The target is a bacterial protein containing an ABM domain. Its site combines a helical surface, a stretch of strand and the adjoining loops, and the binder is a nanobody (VHH).

Target sequence: MNTSSNVLVSIAVLKAKAGKEQALKQELLALVEPTRAEPGNLDYVLFKLRDEQGTFYMREAFRDQAALDAHFSMPYFQRFAATVDDLLEEPLQLIFLEQVSA

Starting nanobody: QWQLVESGGGLVQAGGSLRLSCTASGFTISDYYMGWYRQTAGNEREWVAFISISGRAYYADSVKGRFTISRDNAKNTVYLQMNSLKPEDTAVYYCATSPIPAISNSDYLFYWGQGTPVTVSS

All structures and outcomes here come from computation, not experiment. Numbering runs sequentially along each chain and follows no antibody scheme. Each mutant is made from, and compared with, the best design so far, called the incumbent.

## Mutant 1: position 108

Glutamate in place of Tyr108 is likely neutral for binding relative to the incumbent. This CDR3 residue stops packing against target Leu8 and Phe96 but keeps its backbone hydrogen bond to target Gln65. The ring therefore seems to add little, and the starting design stays.

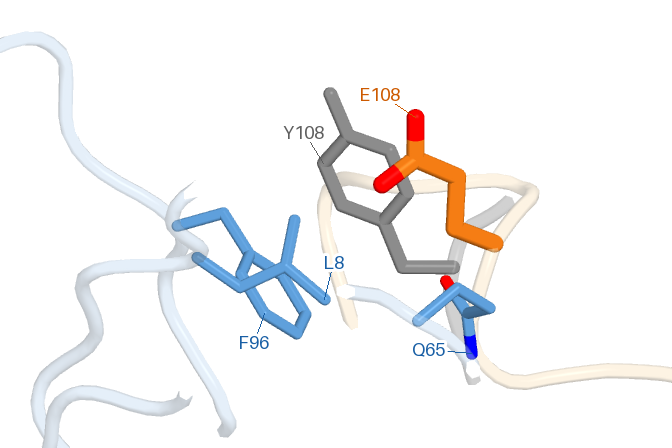
Glutamate (orange) in place of Tyr108 (gray), with target Leu8, Gln65 and Phe96 (blue). These views use one predicted model apiece and draw its polar contacts as dashes; some don't hold up in repeat predictions, and the text doesn't count them.

## Mutant 2: position 50

With valine in place of Phe50, predicted binding resembles the incumbent's. The CDR2 phenylalanine rests on target Pro91, while the shorter valine makes no lasting contact. That packing appears dispensable, but the mutation is not kept.

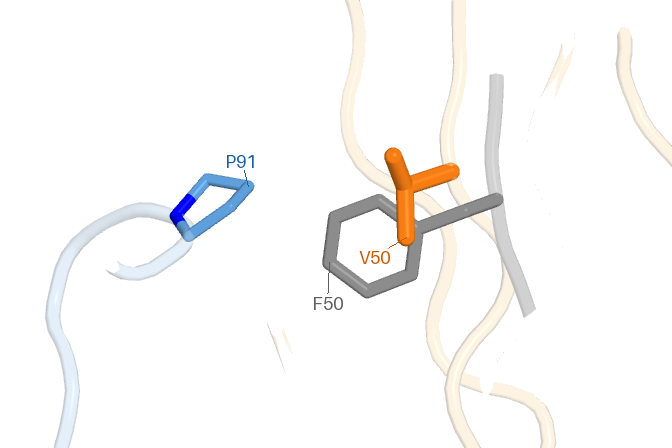
Valine in place of Phe50, with target Pro91.

## Mutant 3: positions 33, 52 and 108

This mutant has phenylalanine in place of Tyr33, tyrosine in place of Ser52 and glutamate in place of Tyr108, and its modelled binding is on par with the incumbent's. Hydrogen bonds from binder positions 33 and 52 to target Ala81 and Asp85 disappear, and Glu108 has no stable partner. New contacts, including a bond from binder Tyr58 to the target Leu88 backbone, may compensate.

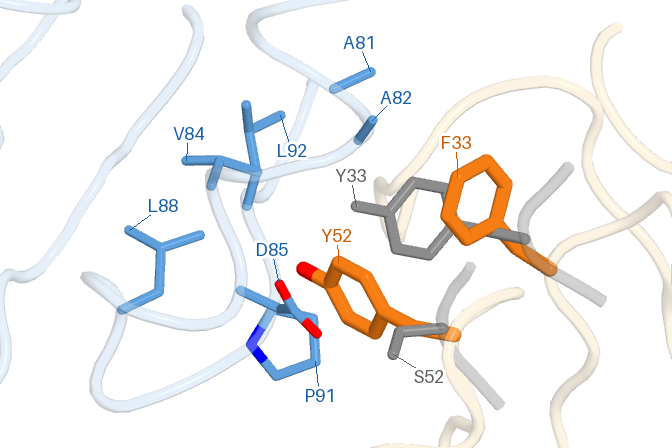
Tyrosine in place of Ser52 and phenylalanine in place of Tyr33, with target Ala81, Asp85 and Leu88.

## Mutant 4: position 53

Threonine in place of Ile53 is expected to leave binding about level with the incumbent's. Either side chain only grazes target Ala82, which may be why trading a hydrophobic group for a polar one matters little.

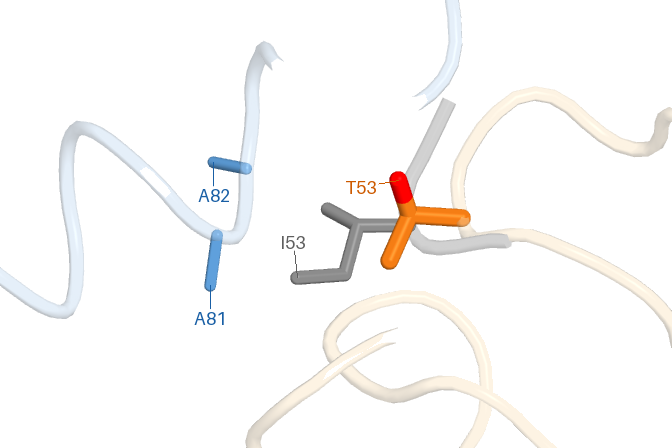
Threonine in place of Ile53, with target Ala81 and Ala82.

## Mutant 5: positions 50, 52 and 54

With tyrosine in place of Phe50, arginine in place of Ser52 and tyrosine in place of Ser54, predicted binding trails the incumbent's. Both serines hydrogen-bond to target Asp85 in the incumbent, and bulky replacements may crowd it. The mutant cannot be placed reliably, so its contacts are unknown.

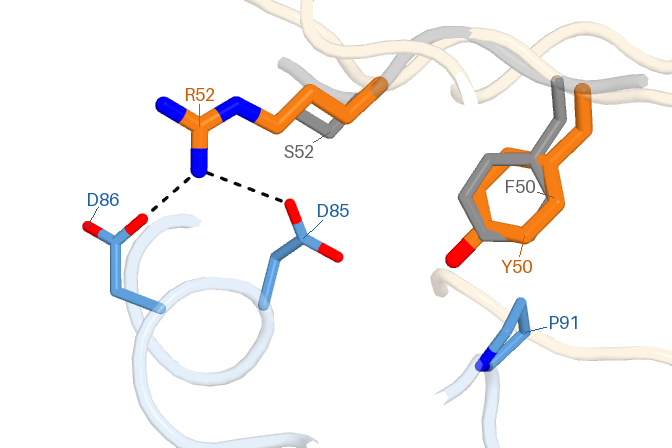
Arginine in place of Ser52 and tyrosine in place of Phe50, with target Asp85, Asp86 and Pro91.

## Mutant 6: positions 50, 106 and 108

This mutant carries leucine in place of Phe50, histidine in place of Ser106 and phenylalanine in place of Tyr108, and its computed binding is stronger than the incumbent's. Leu50 and His106 preserve the packing on target Pro91 and Phe96, respectively. Phe108 keeps the backbone bond to target Gln65 but loses the tyrosine's packing. These contacts do not explain the gain. All three mutations carry forward in the new incumbent.

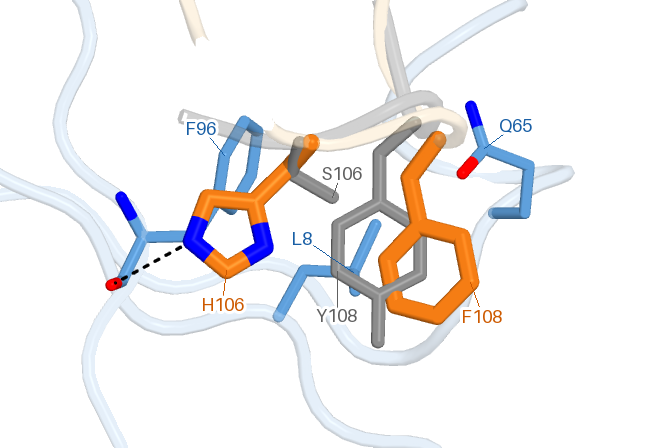
Phenylalanine in place of Tyr108 and histidine in place of Ser106, with target Leu8, Gln65 and Phe96.

## Mutant 7: positions 53, 56 and 108

Leucine in place of Ile53, alanine in place of Arg56 and tryptophan in place of Phe108 are together likely detrimental to binding relative to the incumbent. Leu53 gains packing on target Ala82, and Trp108 trades the backbone bond for packing on target Leu68, Phe72 and Phe96. Alanine, however, forfeits the arginine's salt bridge to target Asp85 and its bonds to the target backbone at Asp85 and Leu88. The polar losses may outweigh the added packing.

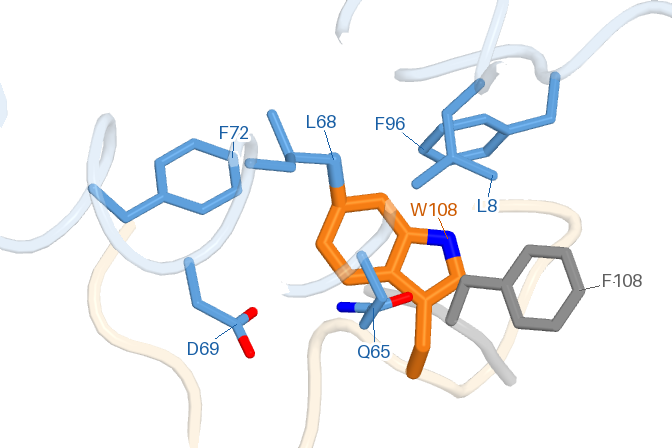
Tryptophan in place of Phe108, with target Gln65, Leu68, Phe72 and Phe96.

## Mutant 8: position 101

With tryptophan in place of Pro101, predicted binding far surpasses the incumbent's. This CDR3 position keeps its backbone bond to target Leu92, while its packing moves from target Val84 to Pro91. Neighbouring binder Ile100 leaves target Phe72 and gains target Phe80, Ala81 and Val84. A broad aromatic ring suits a proline surface, and it may also seat the loop better against the helix. This mutant becomes the incumbent.

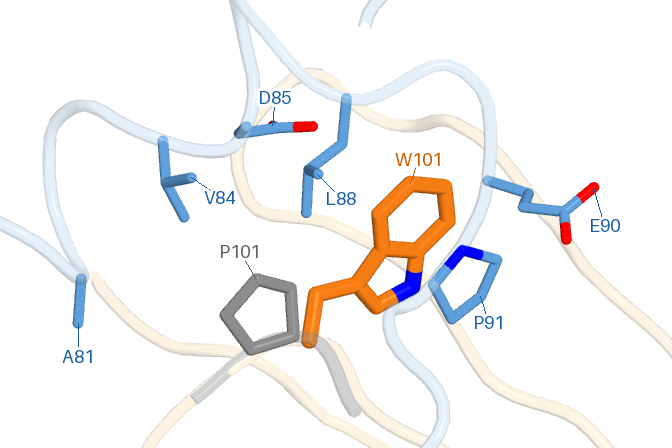
Tryptophan in place of Pro101, with target Ala81, Val84 and Pro91.

## Mutant 9: position 101

Here the nanobody has isoleucine in place of Trp101, and its modelled binding is far weaker than the incumbent's. Isoleucine still meets target Pro91 and Leu92 and adds target Asp85, but binder Ile100 loses target Val84 and binder Ile103 loses target Gln93. Hydrophobicity alone seems insufficient, and the tryptophan's shape may help position its neighbours.

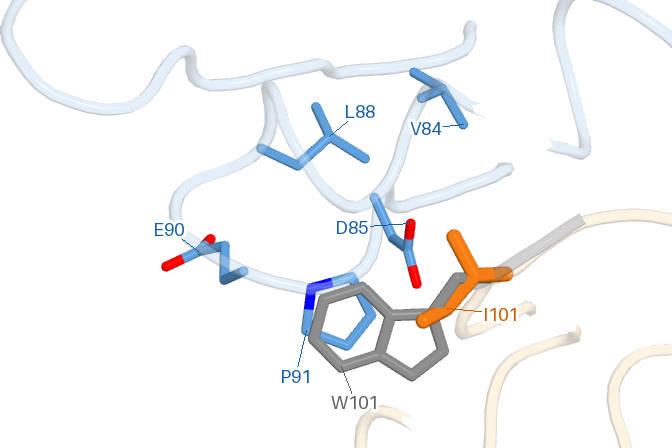
Isoleucine in place of Trp101, with target Val84, Asp85 and Pro91.

## Mutant 10: positions 56, 101 and 103

Glutamate in place of Arg56, methionine in place of Trp101 and tyrosine in place of Ile103 are likely very detrimental to binding relative to the incumbent. No dependable model of the complex emerges. Glutamate cannot donate the arginine's hydrogen bonds to the target backbone at Asp85, Leu88 and Glu89, and it brings negative charge to an acidic patch. Losing the tryptophan probably hurts too, but the effects cannot be separated.

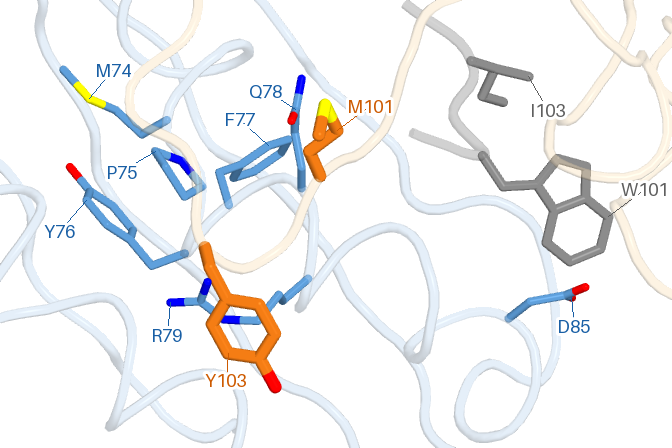
Methionine in place of Trp101 and tyrosine in place of Ile103, overlaid on the incumbent's pose, with target Met74 through Arg79 and Asp85.

## Mutant 11: position 110

With arginine in place of Phe110, computed binding falls far behind the incumbent's. The phenylalanine lies against target Phe72, whereas arginine finds no regular partner, suggesting that this aromatic patch suits a nonpolar side chain. Contacts also shift in CDR2, where binder Ser54 loses a hydrogen bond to target Asp85.

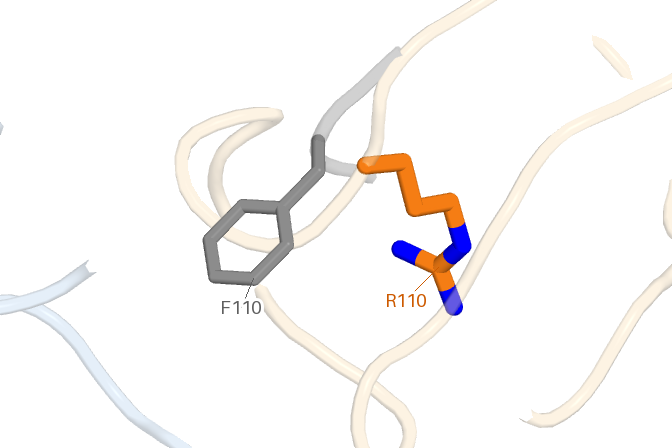
Arginine in place of Phe110, with the incumbent overlaid on the mutant's pose and no target residue near enough to draw.

## Mutant 12: position 52

This mutant has tyrosine in place of Ser52, and its predicted binding is far weaker than the incumbent's. Tyrosine touches target Asp85 without the serine's hydrogen bond, and binder Arg56 loses its bonds to target Leu88 and Glu89. The same mutation is tolerated in mutant 3, so its cost apparently depends on the surrounding residues.

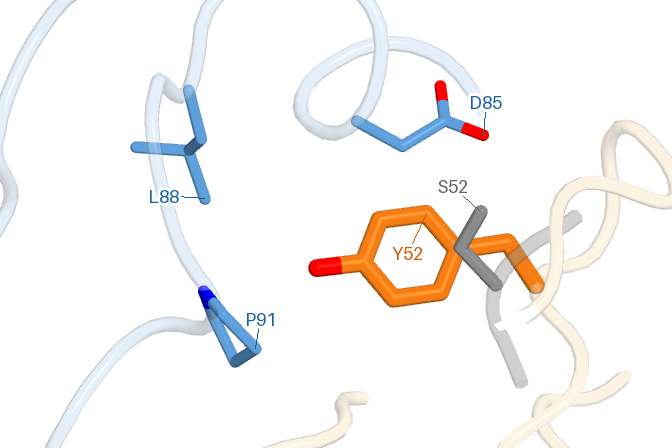
Tyrosine in place of Ser52, with target Asp85, Leu88 and Pro91.

## Mutant 13: position 52

Threonine in place of Ser52 is expected to harm binding greatly relative to the incumbent. The hydrogen bond and packing with target Asp85 survive, yet binder Arg56 again loses target Leu88 and Glu89, and binder Tyr58 comes off target Pro91. Even an extra methyl group may disturb the fit of CDR2.

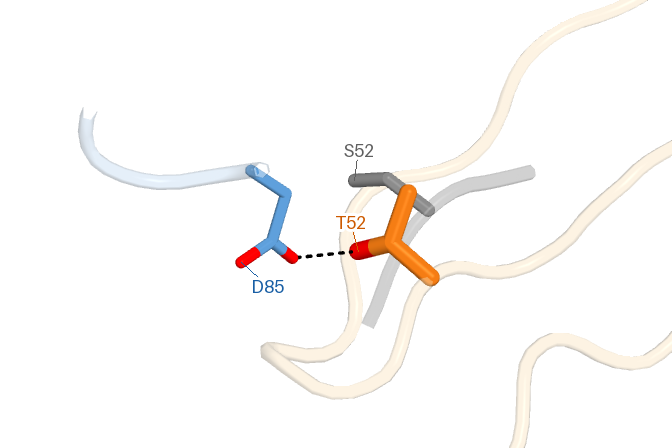
Threonine in place of Ser52, with target Asp85.

## Mutant 14: positions 53, 99 and 101

With methionine in place of Ile53, tyrosine in place of Pro99 and serine in place of Trp101, modelled binding trails the incumbent's by a wide margin. Met53 settles against target Ala82, but Tyr99 gives up target Phe72 and merely brushes target Ala81. Ser101 keeps the backbone bond while losing the packing on target Pro91. Mutant 9 makes the missing tryptophan a plausible contributor.

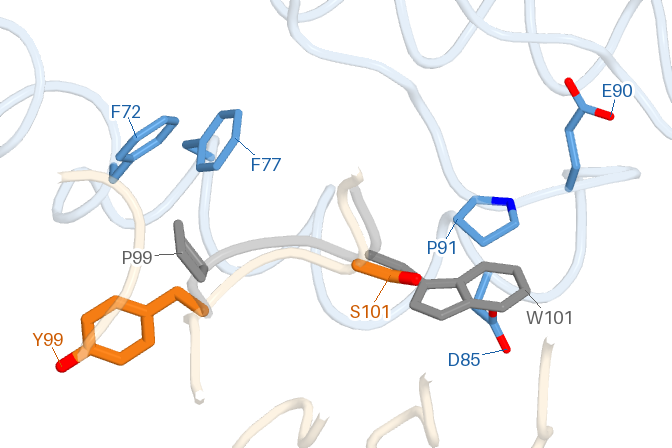
Serine in place of Trp101 and tyrosine in place of Pro99, with target Phe72, Phe77 and Pro91.

## Mutant 15: position 106

This mutant restores serine in place of His106, and its computed binding is weaker than the incumbent's. Both residues contact target Phe96, but only histidine hydrogen-bonds to target Gln65, probably thanks to its longer reach. This supports a contribution from histidine in the current design, without settling what drives the gain in mutant 6.

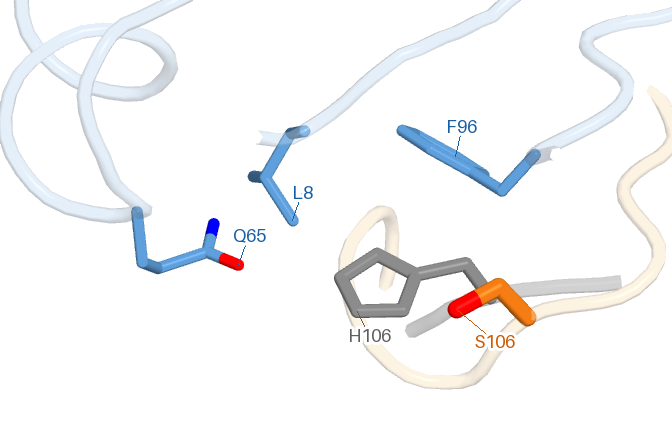
Serine in place of His106, with target Leu8, Gln65 and Phe96.

## Mutant 16: positions 33, 54 and 99

Lysine in place of Tyr33, valine in place of Ser54 and leucine in place of Pro99 are likely highly detrimental to binding relative to the incumbent. The original tyrosine bonds to the target Ala81 backbone, the serine bonds to target Asp85, and the proline rests on target Phe72. Removing both hydroxyls could loosen the hold on the helix, but the mutant's placement is too uncertain to tell.

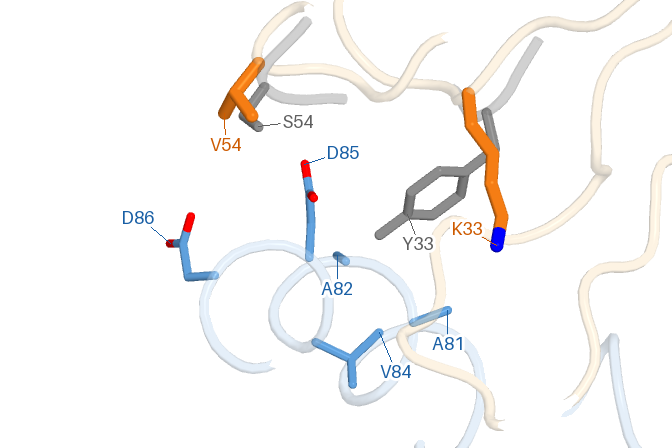
Lysine in place of Tyr33 and valine in place of Ser54, overlaid on the incumbent's pose, with target Ala81 and Asp85.

## Mutant 17: positions 101, 105 and 106

With asparagine in place of Trp101, proline in place of Asn105 and serine in place of His106, predicted binding lags far behind the incumbent's. Asn101 retains target Pro91 and adds a hydrogen bond to target Asp85, but binder Ile100 and Ile103 lose the same packing as in mutants 9 and 14. Pro105 drops the contacts with target Ile95 and Phe96, and Ser106 lacks the bond to target Gln65. Each mutation may share in the decline.

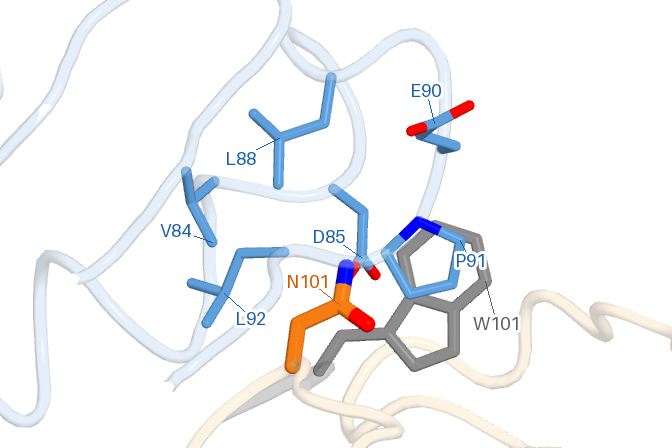
Asparagine in place of Trp101, with target Val84, Asp85, Pro91 and Leu92.

## Mutant 18: position 52

Here the nanobody has asparagine in place of Ser52, and its modelled binding is far weaker than the incumbent's. Asparagine still touches and hydrogen-bonds to target Asp85, but binder Ser54 loses a bond to that residue. The larger amide may keep the two positions from sharing the carboxylate.

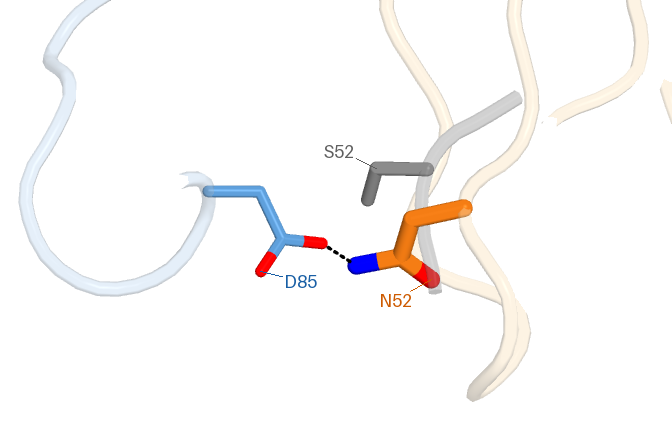
Asparagine in place of Ser52, with target Asp85.

## The resulting design

The best design is mutant 8, predicted to bind far better than the starting nanobody. It carries leucine in place of Phe50, tryptophan in place of Pro101, histidine in place of Ser106 and phenylalanine in place of Tyr108.

Final sequence: QWQLVESGGGLVQAGGSLRLSCTASGFTISDYYMGWYRQTAGNEREWVALISISGRAYYADSVKGRFTISRDNAKNTVYLQMNSLKPEDTAVYYCATSPIWAISNHDFLFYWGQGTPVTVSS

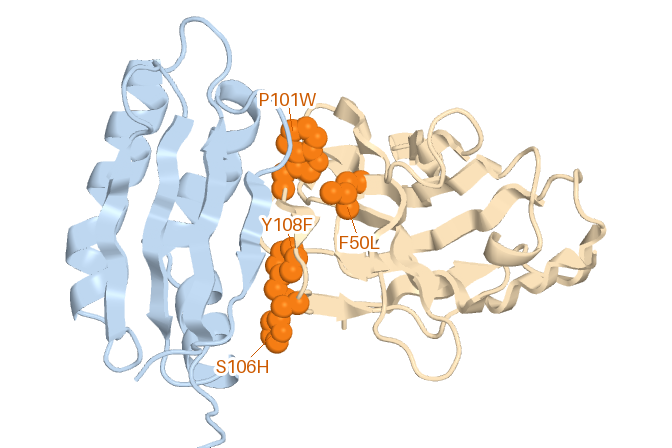
The whole final complex, with the target pale blue, the binder pale orange and the side chains that differ from the start as orange spheres.

## What the target wants

The predictions favor a CDR3 that pairs its backbone with the target strand at Leu92 and Leu94 and covers the nearby nonpolar surface. The clearest preference is tryptophan at binder position 101, against target Pro91, with binder Ile100 beside it on the helix. Phenylalanine at binder position 110 suits target Phe72, and histidine at binder position 106 reaches target Gln65 and Phe96.

Around target Asp85, the favored arrangement is polar: small serines at binder positions 52 and 54, with binder Tyr33 and Arg56 bonding to the target backbone. Of these, only Ser52 is tested alone. Binder positions 50, 53 and 108 look more forgiving, at least in the starting design.

The predictions argue against replacing the tryptophan with a smaller residue, putting arginine at binder position 110, or enlarging binder Ser52 in the final design, even with a side chain that keeps its hydrogen bond.